User: The target is ribonuclease P protein component from Desulfuromonas: MVNSILETLKFPSVYRLRRRKEFNDTWNRGKKYHTDHFIVIILENKLGPTRLGITASRKVGGAVQRNRVKRLLREVFRTNYPVLKHPVDFSIIAKKGSTSLTYEEVQSEIKHLLTG

The starting nanobody, numbered sequentially along its chain, is: QVQLVESGGGSVQAGGSLRLSCAASGNARTLKTMGWFRQGPGKEREGVASIYIAARIWYYTDSVKGRFTISQDNAKNTIYLQMNSLKPEDTAMYFCAGLKGDPFFLQKEEDVAYWGRGTQVTVSS

In silico complex, binder last:
Amino acid sequence: MVNSILETLKFPSVYRLRRRKEFNDTWNRGKKYHTDHFIVIILENKLGPTRLGITASRKVGGAVQRNRVKRLLREVFRTNYPVLKHPVDFSIIAKKGSTSLTYEEVQSEIKHLLTG
Amino acid sequence: QVQLVESGGGSVQAGGSLRLSCAASGNARTLKTMGWFRQGPGKEREGVASIYIAARIWYYTDSVKGRFTISQDNAKNTIYLQMNSLKPEDTAMYFCAGLKGDPFFLQKEEDVAYWGRGTQVTVSS
């Protein structure tokens, strides 16, 4: 069901972290994993479903570049939906250099955190 | 089948540095993640740092971020923990840990498949 929804709908709001409190909760209580170009914060969530939030500050690029890396991350999340024991909140922070990555480079950097 | 042997522990003054090593032998290629746990006096064992063997993904607990660095030498099936700017609160028995799976929550003891015997680190003020 979730994979089918993500494939037919671009990214419904029920699968997104949007509120400042939600992002603050993941930062304060989540486990922070690092890759070369991202920080991936994972916090167990008892409400379900698994959700994704993305932060890309002006330090990583202009608006077009930031929106592009956000779209790539959403697409990688959608096509690699995690099969986890528990629903989680993913908060992904883009780091310097991330706006120059291809889809395949983004996928290879984070897929092991999404699929296990 | 997998043996983990830690070394490099010892005593050091606050502000000092130590480098821990953990050599894996036996069927070490079955491990996907290796890392370090520590147990201080009267405390529960906690995850400190971990690394996915085949991927460039790493984790540090908040209290050691910026001071500790985990690294690996795949040719020797060995991981290292460089510990800088040590504090008395870092005093603990440090254990090498290995996992076959890719759990997001490596710092949980229940996910560890193999433990080393531990190496003592003592930081005096």
């Amino acid at each position: 069901m979730v994979n089918s929804i993500l494939e037919t709908l671009k990214f419904p709001s029920v699968y997104r972290l949007r509120r400042r409190k939600e992002f603050n909760d993941t930062w304060n209580r989540g486990k922070k994993y690092h890759t070369d170009h991202f920080i991936v914060i994972i916090l167990e969530n008892k409400l379900g479903p698994t959700r994704l939030g993305i932060t890309a500050s002006r330090k990583v690029g202009g608006a077009v570049q930031r929106n592009r890396v956000k779209r790539l991350l959403r697409e990688v999340f959608r096509t690699n939906y995690p099969v986890l024991k528990h629903p989680v909140d993913f908060s992904i922070i883009a780091k310097k250099g991330s706006t120059s990555l291809t889809y395949e480079e983004v996928q290879s950097e984070i897929k092991h955190l999404l699929t296990g | 089948q997998v043996q983990l042997v830690e070394s490099g522990g010892g005593s050091v003054q606050a502000g000092g540095s130590l480098r821990l090593s953990c050599a894996a032998s036996g069927n070490a290629r079955t491990l996907k993640t290796m890392g370090w746990f520590r147990q201080g006096p009267g405390k529960e064992r906690e995850g400190v740092a971990s690394i996915y063997i085949a991927a460039r993904i790493w984790y540090y607990t908040d209290s050691v971020k910026g001071r500790f660095t985990i690294s690996q030498d795949n040719a020797k099936n060995t991981i290292y923990l460089q510990m800088n700017s040590l504090k008395p609160e870092d005093t603990a028995m440090y254990f090498c840990a290995g996992l076959k799976g890719d759990p997001f929550f490596l710092q949980k003891e229940e996910d560890v498949a193999y433990w080393g015997r531990g190496t003592q680190v003592t930081v005096s003020s």

Expert: All structures and binding effects here are predicted, not measured.

User: What do Phe104→Leu and Phe105→Gly in the binder's CDR3 do?

Expert: Computed binding stays about level, so the starting design remains the template. Leu104 keeps target Ile42 and Leu84 but loses Phe90, Leu113, Leu114 and a backbone hydrogen bond to Tyr33. Gly105 retains its own bond to Tyr33 while giving up target Ile42 and Glu44. Both phenylalanine rings appear dispensable.

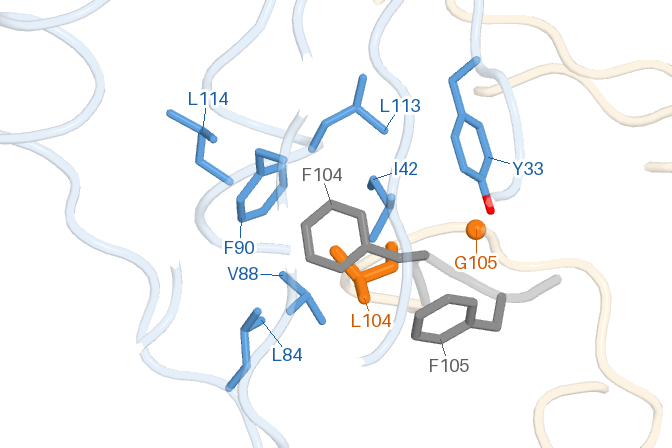
Phe104→Leu and Phe105→Gly near target Tyr33, Ile42 and Leu84, with old side chains gray, new ones orange and target residues blue. Each close-up shows one of several predicted models, with close polar atoms joined by dashes; the text goes by what most predictions agree on, which may be fewer bonds.

User: And Trp58→Tyr in CDR2 with Phe104→Tyr?

Expert: This is a far poorer predicted binder, with no reliable placement on the target. In the template, Trp58 lies against target His34 and Thr35, and Phe104 occupies a hydrophobic patch. Burying a hydroxyl there may be costly, but either mutation could be responsible.

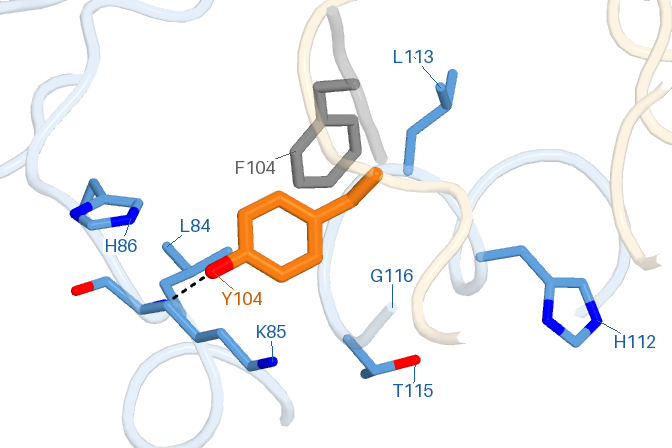
Phe104→Tyr near target Leu84, His112 and Leu113.

User: What about Trp58→Ile and Tyr59→Glu?

Expert: Computed binding drops sharply, and the pose becomes uncertain. Both aromatic rings lying along the target's Lys31 to Thr35 stretch are gone. Glutamate probably cannot reproduce Tyr59's packing against target Lys31 and Tyr33.

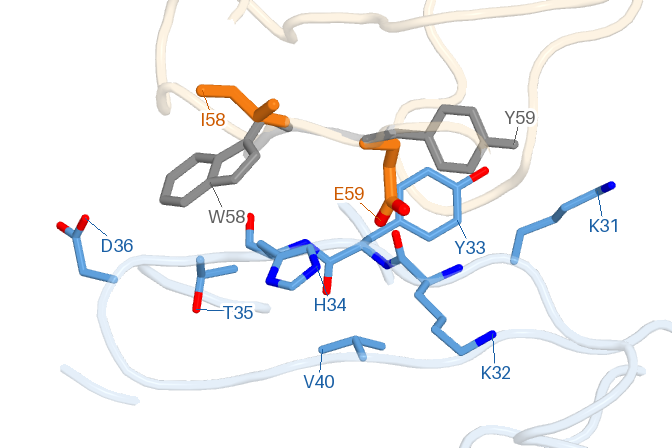
Trp58→Ile and Tyr59→Glu, overlaid on the template's pose, near target Lys31, Tyr33 and His34.

User: How do Ile57→Pro, Tyr59→Leu and Phe105→Trp fare?

Expert: They underperform badly in silico, leaving no dependable pose. The original residues all touch target Tyr33. Proline might distort the neighboring backbone pairing between binder Trp58 and target His34, though its effect is not isolated.

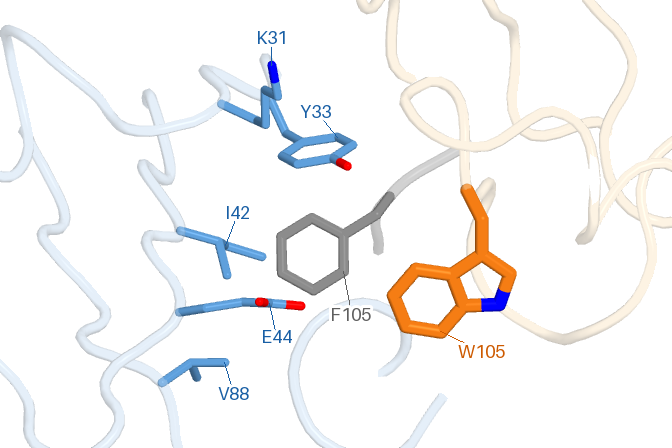
Phe105→Trp, overlaid on the template's pose, near target Tyr33, Ile42 and Glu44.

User: What happens with Tyr52→Pro and Phe105→Asn?

Expert: Computed binding falls steeply, and the new contacts cannot be trusted. The design removes one ring from the target's helical His112 and another from Ile42 and Glu44. Since an earlier design tolerates Gly105, proline in CDR2 is the likelier cause.

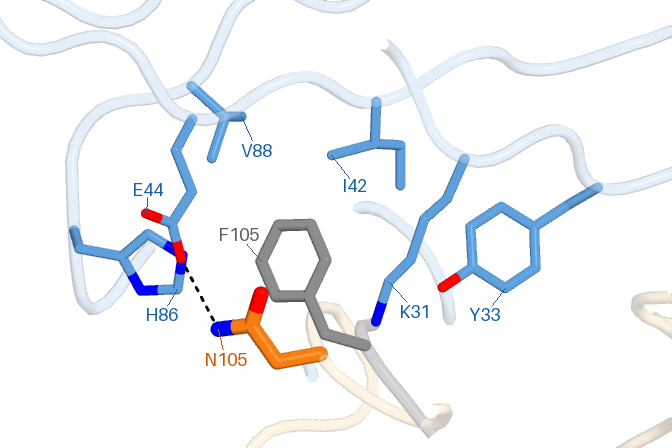
Phe105→Asn near target Tyr33, Ile42 and Glu44.

User: And Tyr52→Pro with Tyr59→Glu and Phe104→Val?

Expert: The result is a much poorer predicted binder that finds no convincing position. Aromatic packing against target His112, Tyr33 and the patch around Ile42 is removed at once, which may be too much to lose.

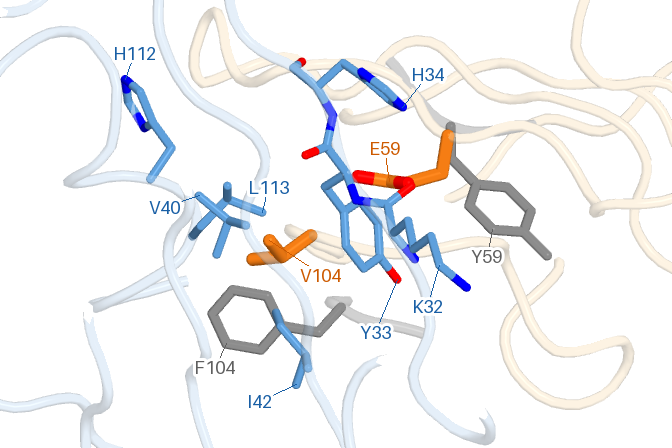
Phe104→Val and Tyr59→Glu, overlaid on the template's pose, near target Tyr33, Ile42 and Leu113.

User: What do Trp58→Gln and Leu106→Tyr give?

Expert: Computed binding goes far down, with no clear docking. Glutamine offers less surface to target His34 and Thr35 than tryptophan does. Leu106 only grazes target Tyr33, and a larger ring might crowd that spot.

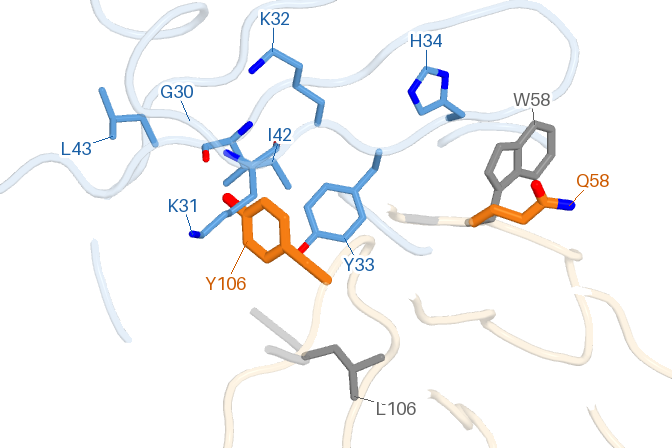
Trp58→Gln and Leu106→Tyr, overlaid on the template's pose, near target Tyr33 and His34.

User: How about Arg56→Asn and Ile57→Leu?

Expert: This pair underperforms heavily in silico, and its placement is unreliable. Neutral asparagine cannot keep Arg56's salt bridge to target Asp36. Leucine, branched differently from isoleucine, may also fit less well against target Tyr33 and Leu113.

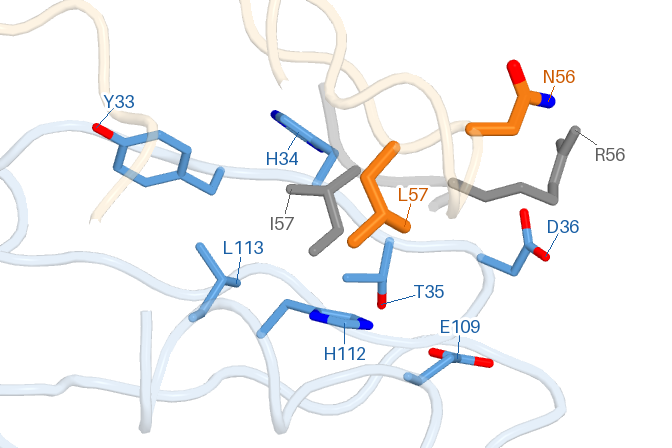
Arg56→Asn and Ile57→Leu, overlaid on the template's pose, near target Tyr33, Asp36 and Leu113.

User: What about Trp58→Arg with Phe104→Leu?

Expert: Computed binding goes up, and this becomes the template. Arg58 preserves the backbone pairing with target His34, adding a hydrogen bond to Thr35's backbone and a salt bridge to Asp36, despite the like charge of Lys95 nearby. Leu104 loses its bond to target Tyr33 and rests only on Leu113 and Gly116, while binder Phe105 leaves Ile42. The new polar contacts plausibly explain the gain, although arginine is not tested alone.

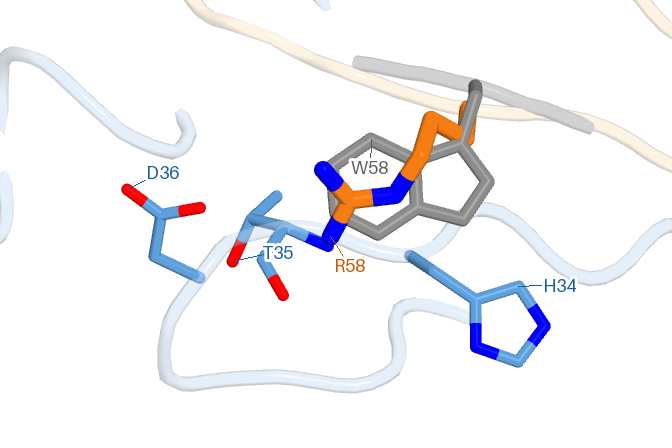
Trp58→Arg near target His34, Thr35 and Asp36.

User: And Phe105→Ala with Gln107→Asp in CDR3?

Expert: This is a better predicted binder, so both mutations carry forward. Ala105 nestles against target Tyr33, which Phe105 only brushes in the previous template, and binder Leu104 gains target His112. Neither residue at 107 makes a steady contact here. A smaller side chain at 105 may let the loop settle closer.

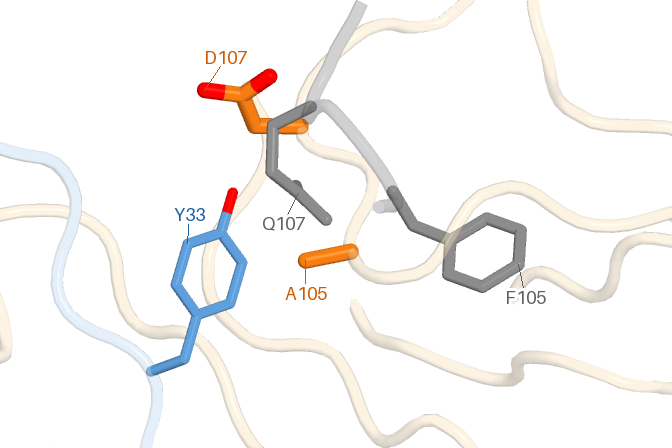
Phe105→Ala and Gln107→Asp with target Tyr33.

User: What do binder Lys32→Tyr, Tyr52→His and Gly101→Lys do?

Expert: Computed binding goes down, and the template stays. His52 lacks tyrosine's contact with target His112, although binder Ala55 picks one up. Binder positions 32 and 101 have no steady target contact before or after, so any effect from them is presumably indirect.

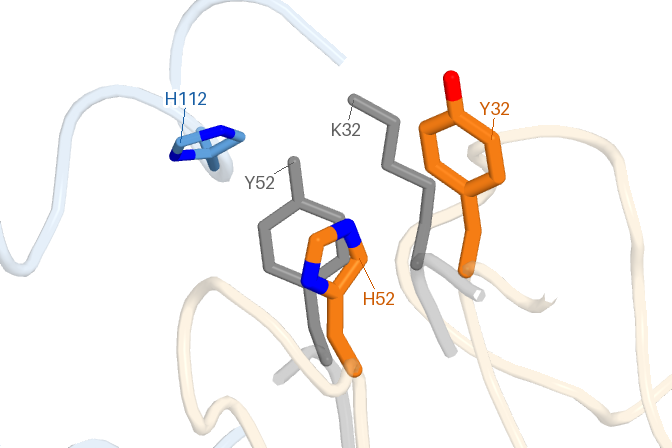
Binder Tyr52→His and Lys32→Tyr with target His112.

User: How do Arg56→Ser, Asp102→Asn and Leu104→Arg compare?

Expert: They underperform the template in silico. Ser56 gives up the salt bridge to target Asp36 and merely skims His34 and Thr35. Arg104 leaves target His112 but reaches Ile42 and hydrogen-bonds to Tyr33 and Leu113, while Asn102 grazes Gly116. These additions apparently fail to offset the lost bridge or the cost of a charge in hydrophobic surroundings.

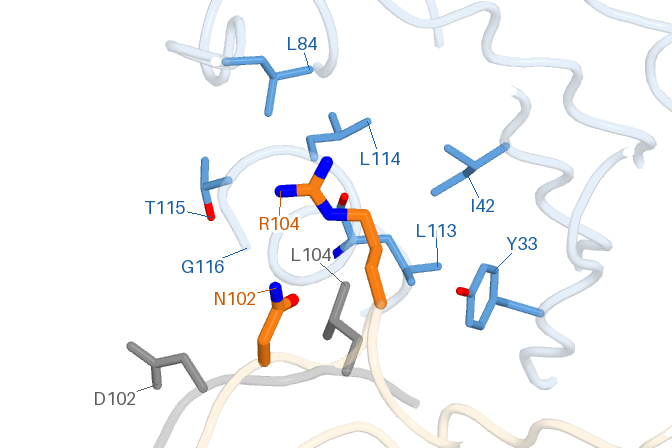
Leu104→Arg and Asp102→Asn, with the template overlaid on the new pose, near target Tyr33, Ile42 and Leu113.

User: What about binder Thr33→Ile, Tyr52→His and Pro103→Lys?

Expert: This design outperforms the template in silico and replaces it. His52 keeps tyrosine's packing against target His112 and adds a hydrogen bond, and binder Ala55 joins in the packing. Binder positions 33 and 103 still make no steady contact. Since the same histidine misses His112 in an earlier design, its value seems to depend on the accompanying mutations, perhaps through loop shape.

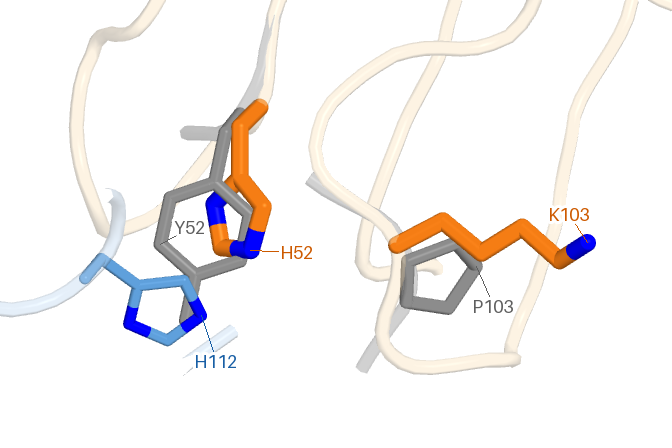
Tyr52→His and Pro103→Lys with target His112.

User: And binder Lys32→Tyr, Glu109→Val and Ala113→Asp?

Expert: Computed binding is essentially unchanged, and the template is kept. None of these CDR1 and CDR3 positions steadily engages the target with either side chain.

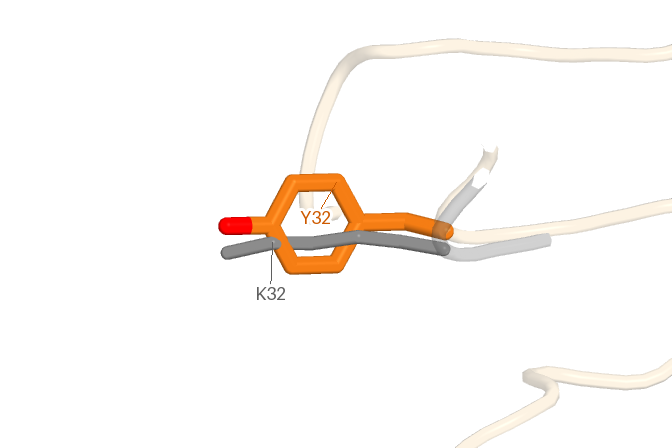
Binder Lys32→Tyr, with no target residue close enough to draw.

User: What happens with His52→Leu, Ala55→Tyr and Ile57→Thr?

Expert: They make a far poorer predicted binder. Leu52 and Tyr55 still touch target His112, but the hydrogen bond to it now comes from Thr57, which loses isoleucine's contact with Tyr33. Binder Arg58 also loses target Asp36, and Leu104 loses Leu113. The interface seems to shift, and new contacts from binder Asp62 to target Lys32 and from Ala105 to Lys31 do not compensate.

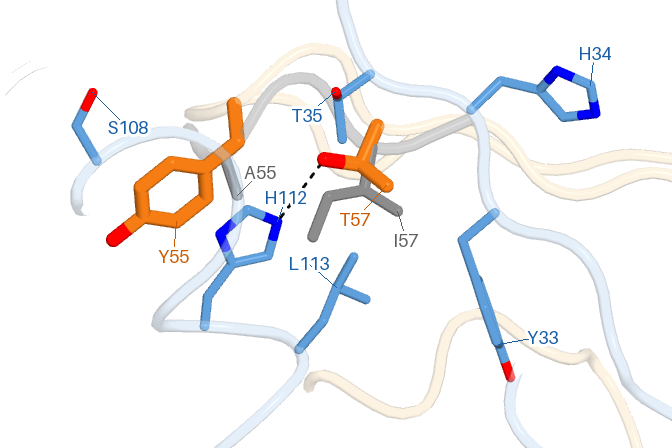
Ile57→Thr and Ala55→Tyr near target Tyr33, His112 and Leu113.

User: How about Gly101→Thr, Asp107→Leu and Asp111→Glu?

Expert: Computed binding plunges. In the current template, Asp107 forms a salt bridge with target Lys31, which leucine cannot make. Binder Arg58 also loses target Asp36, while Ile57 gains Thr35 and Leu104 trades packing against Tyr33 for a backbone hydrogen bond. The lost bridges are a likely cause, though positions 101 and 111 could act indirectly.

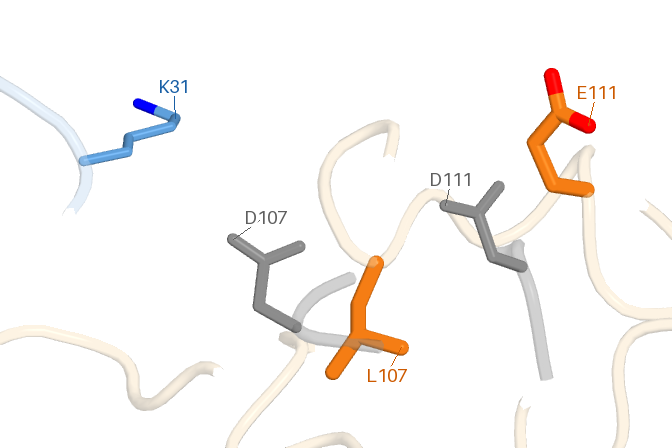
Asp107→Leu and Asp111→Glu with target Lys31.

User: Which design is best overall?

Expert: The one carrying Thr33→Ile, Tyr52→His, Trp58→Arg, Pro103→Lys, Phe104→Leu, Phe105→Ala and Gln107→Asp. It is a far better predicted binder than the start, with a confidently modelled interface: QVQLVESGGGSVQAGGSLRLSCAASGNARTLKIMGWFRQGPGKEREGVASIHIAARIRYYTDSVKGRFTISQDNAKNTIYLQMNSLKPEDTAMYFCAGLKGDKLALDKEEDVAYWGRGTQVTVSS

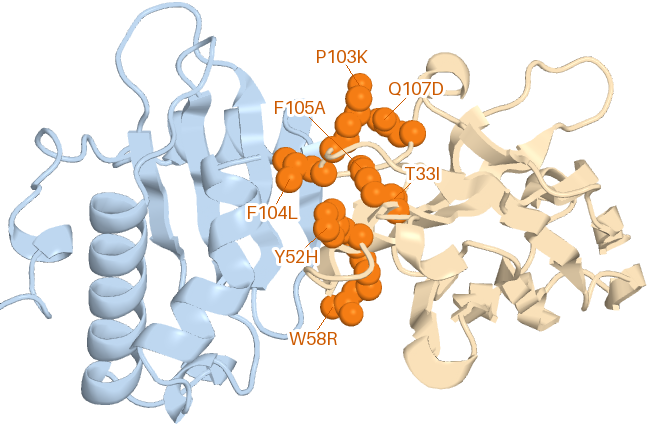
The final complex, with the target pale blue, the binder pale orange and mutated side chains as orange spheres.

User: What does this target want from a binder?

Expert: The predictions favor a CDR2 that pairs its backbone with target His34 and offers arginines at 56 and 58 to Asp36. They favor hydrophobic Ile57 and Leu104 against target Tyr33 and Leu113, and an aromatic Tyr59 across Lys31 and Tyr33. Histidine at 52 suits target His112 in some loop contexts, while CDR3 does well with a small residue at 105 and an acid at 107 facing target Lys31.

They disfavor losing the salt bridges to target Asp36 or Lys31, putting proline in CDR2, and replacing binder Ile57 or Tyr59. Because every design combines mutations, each single-position preference remains an inference.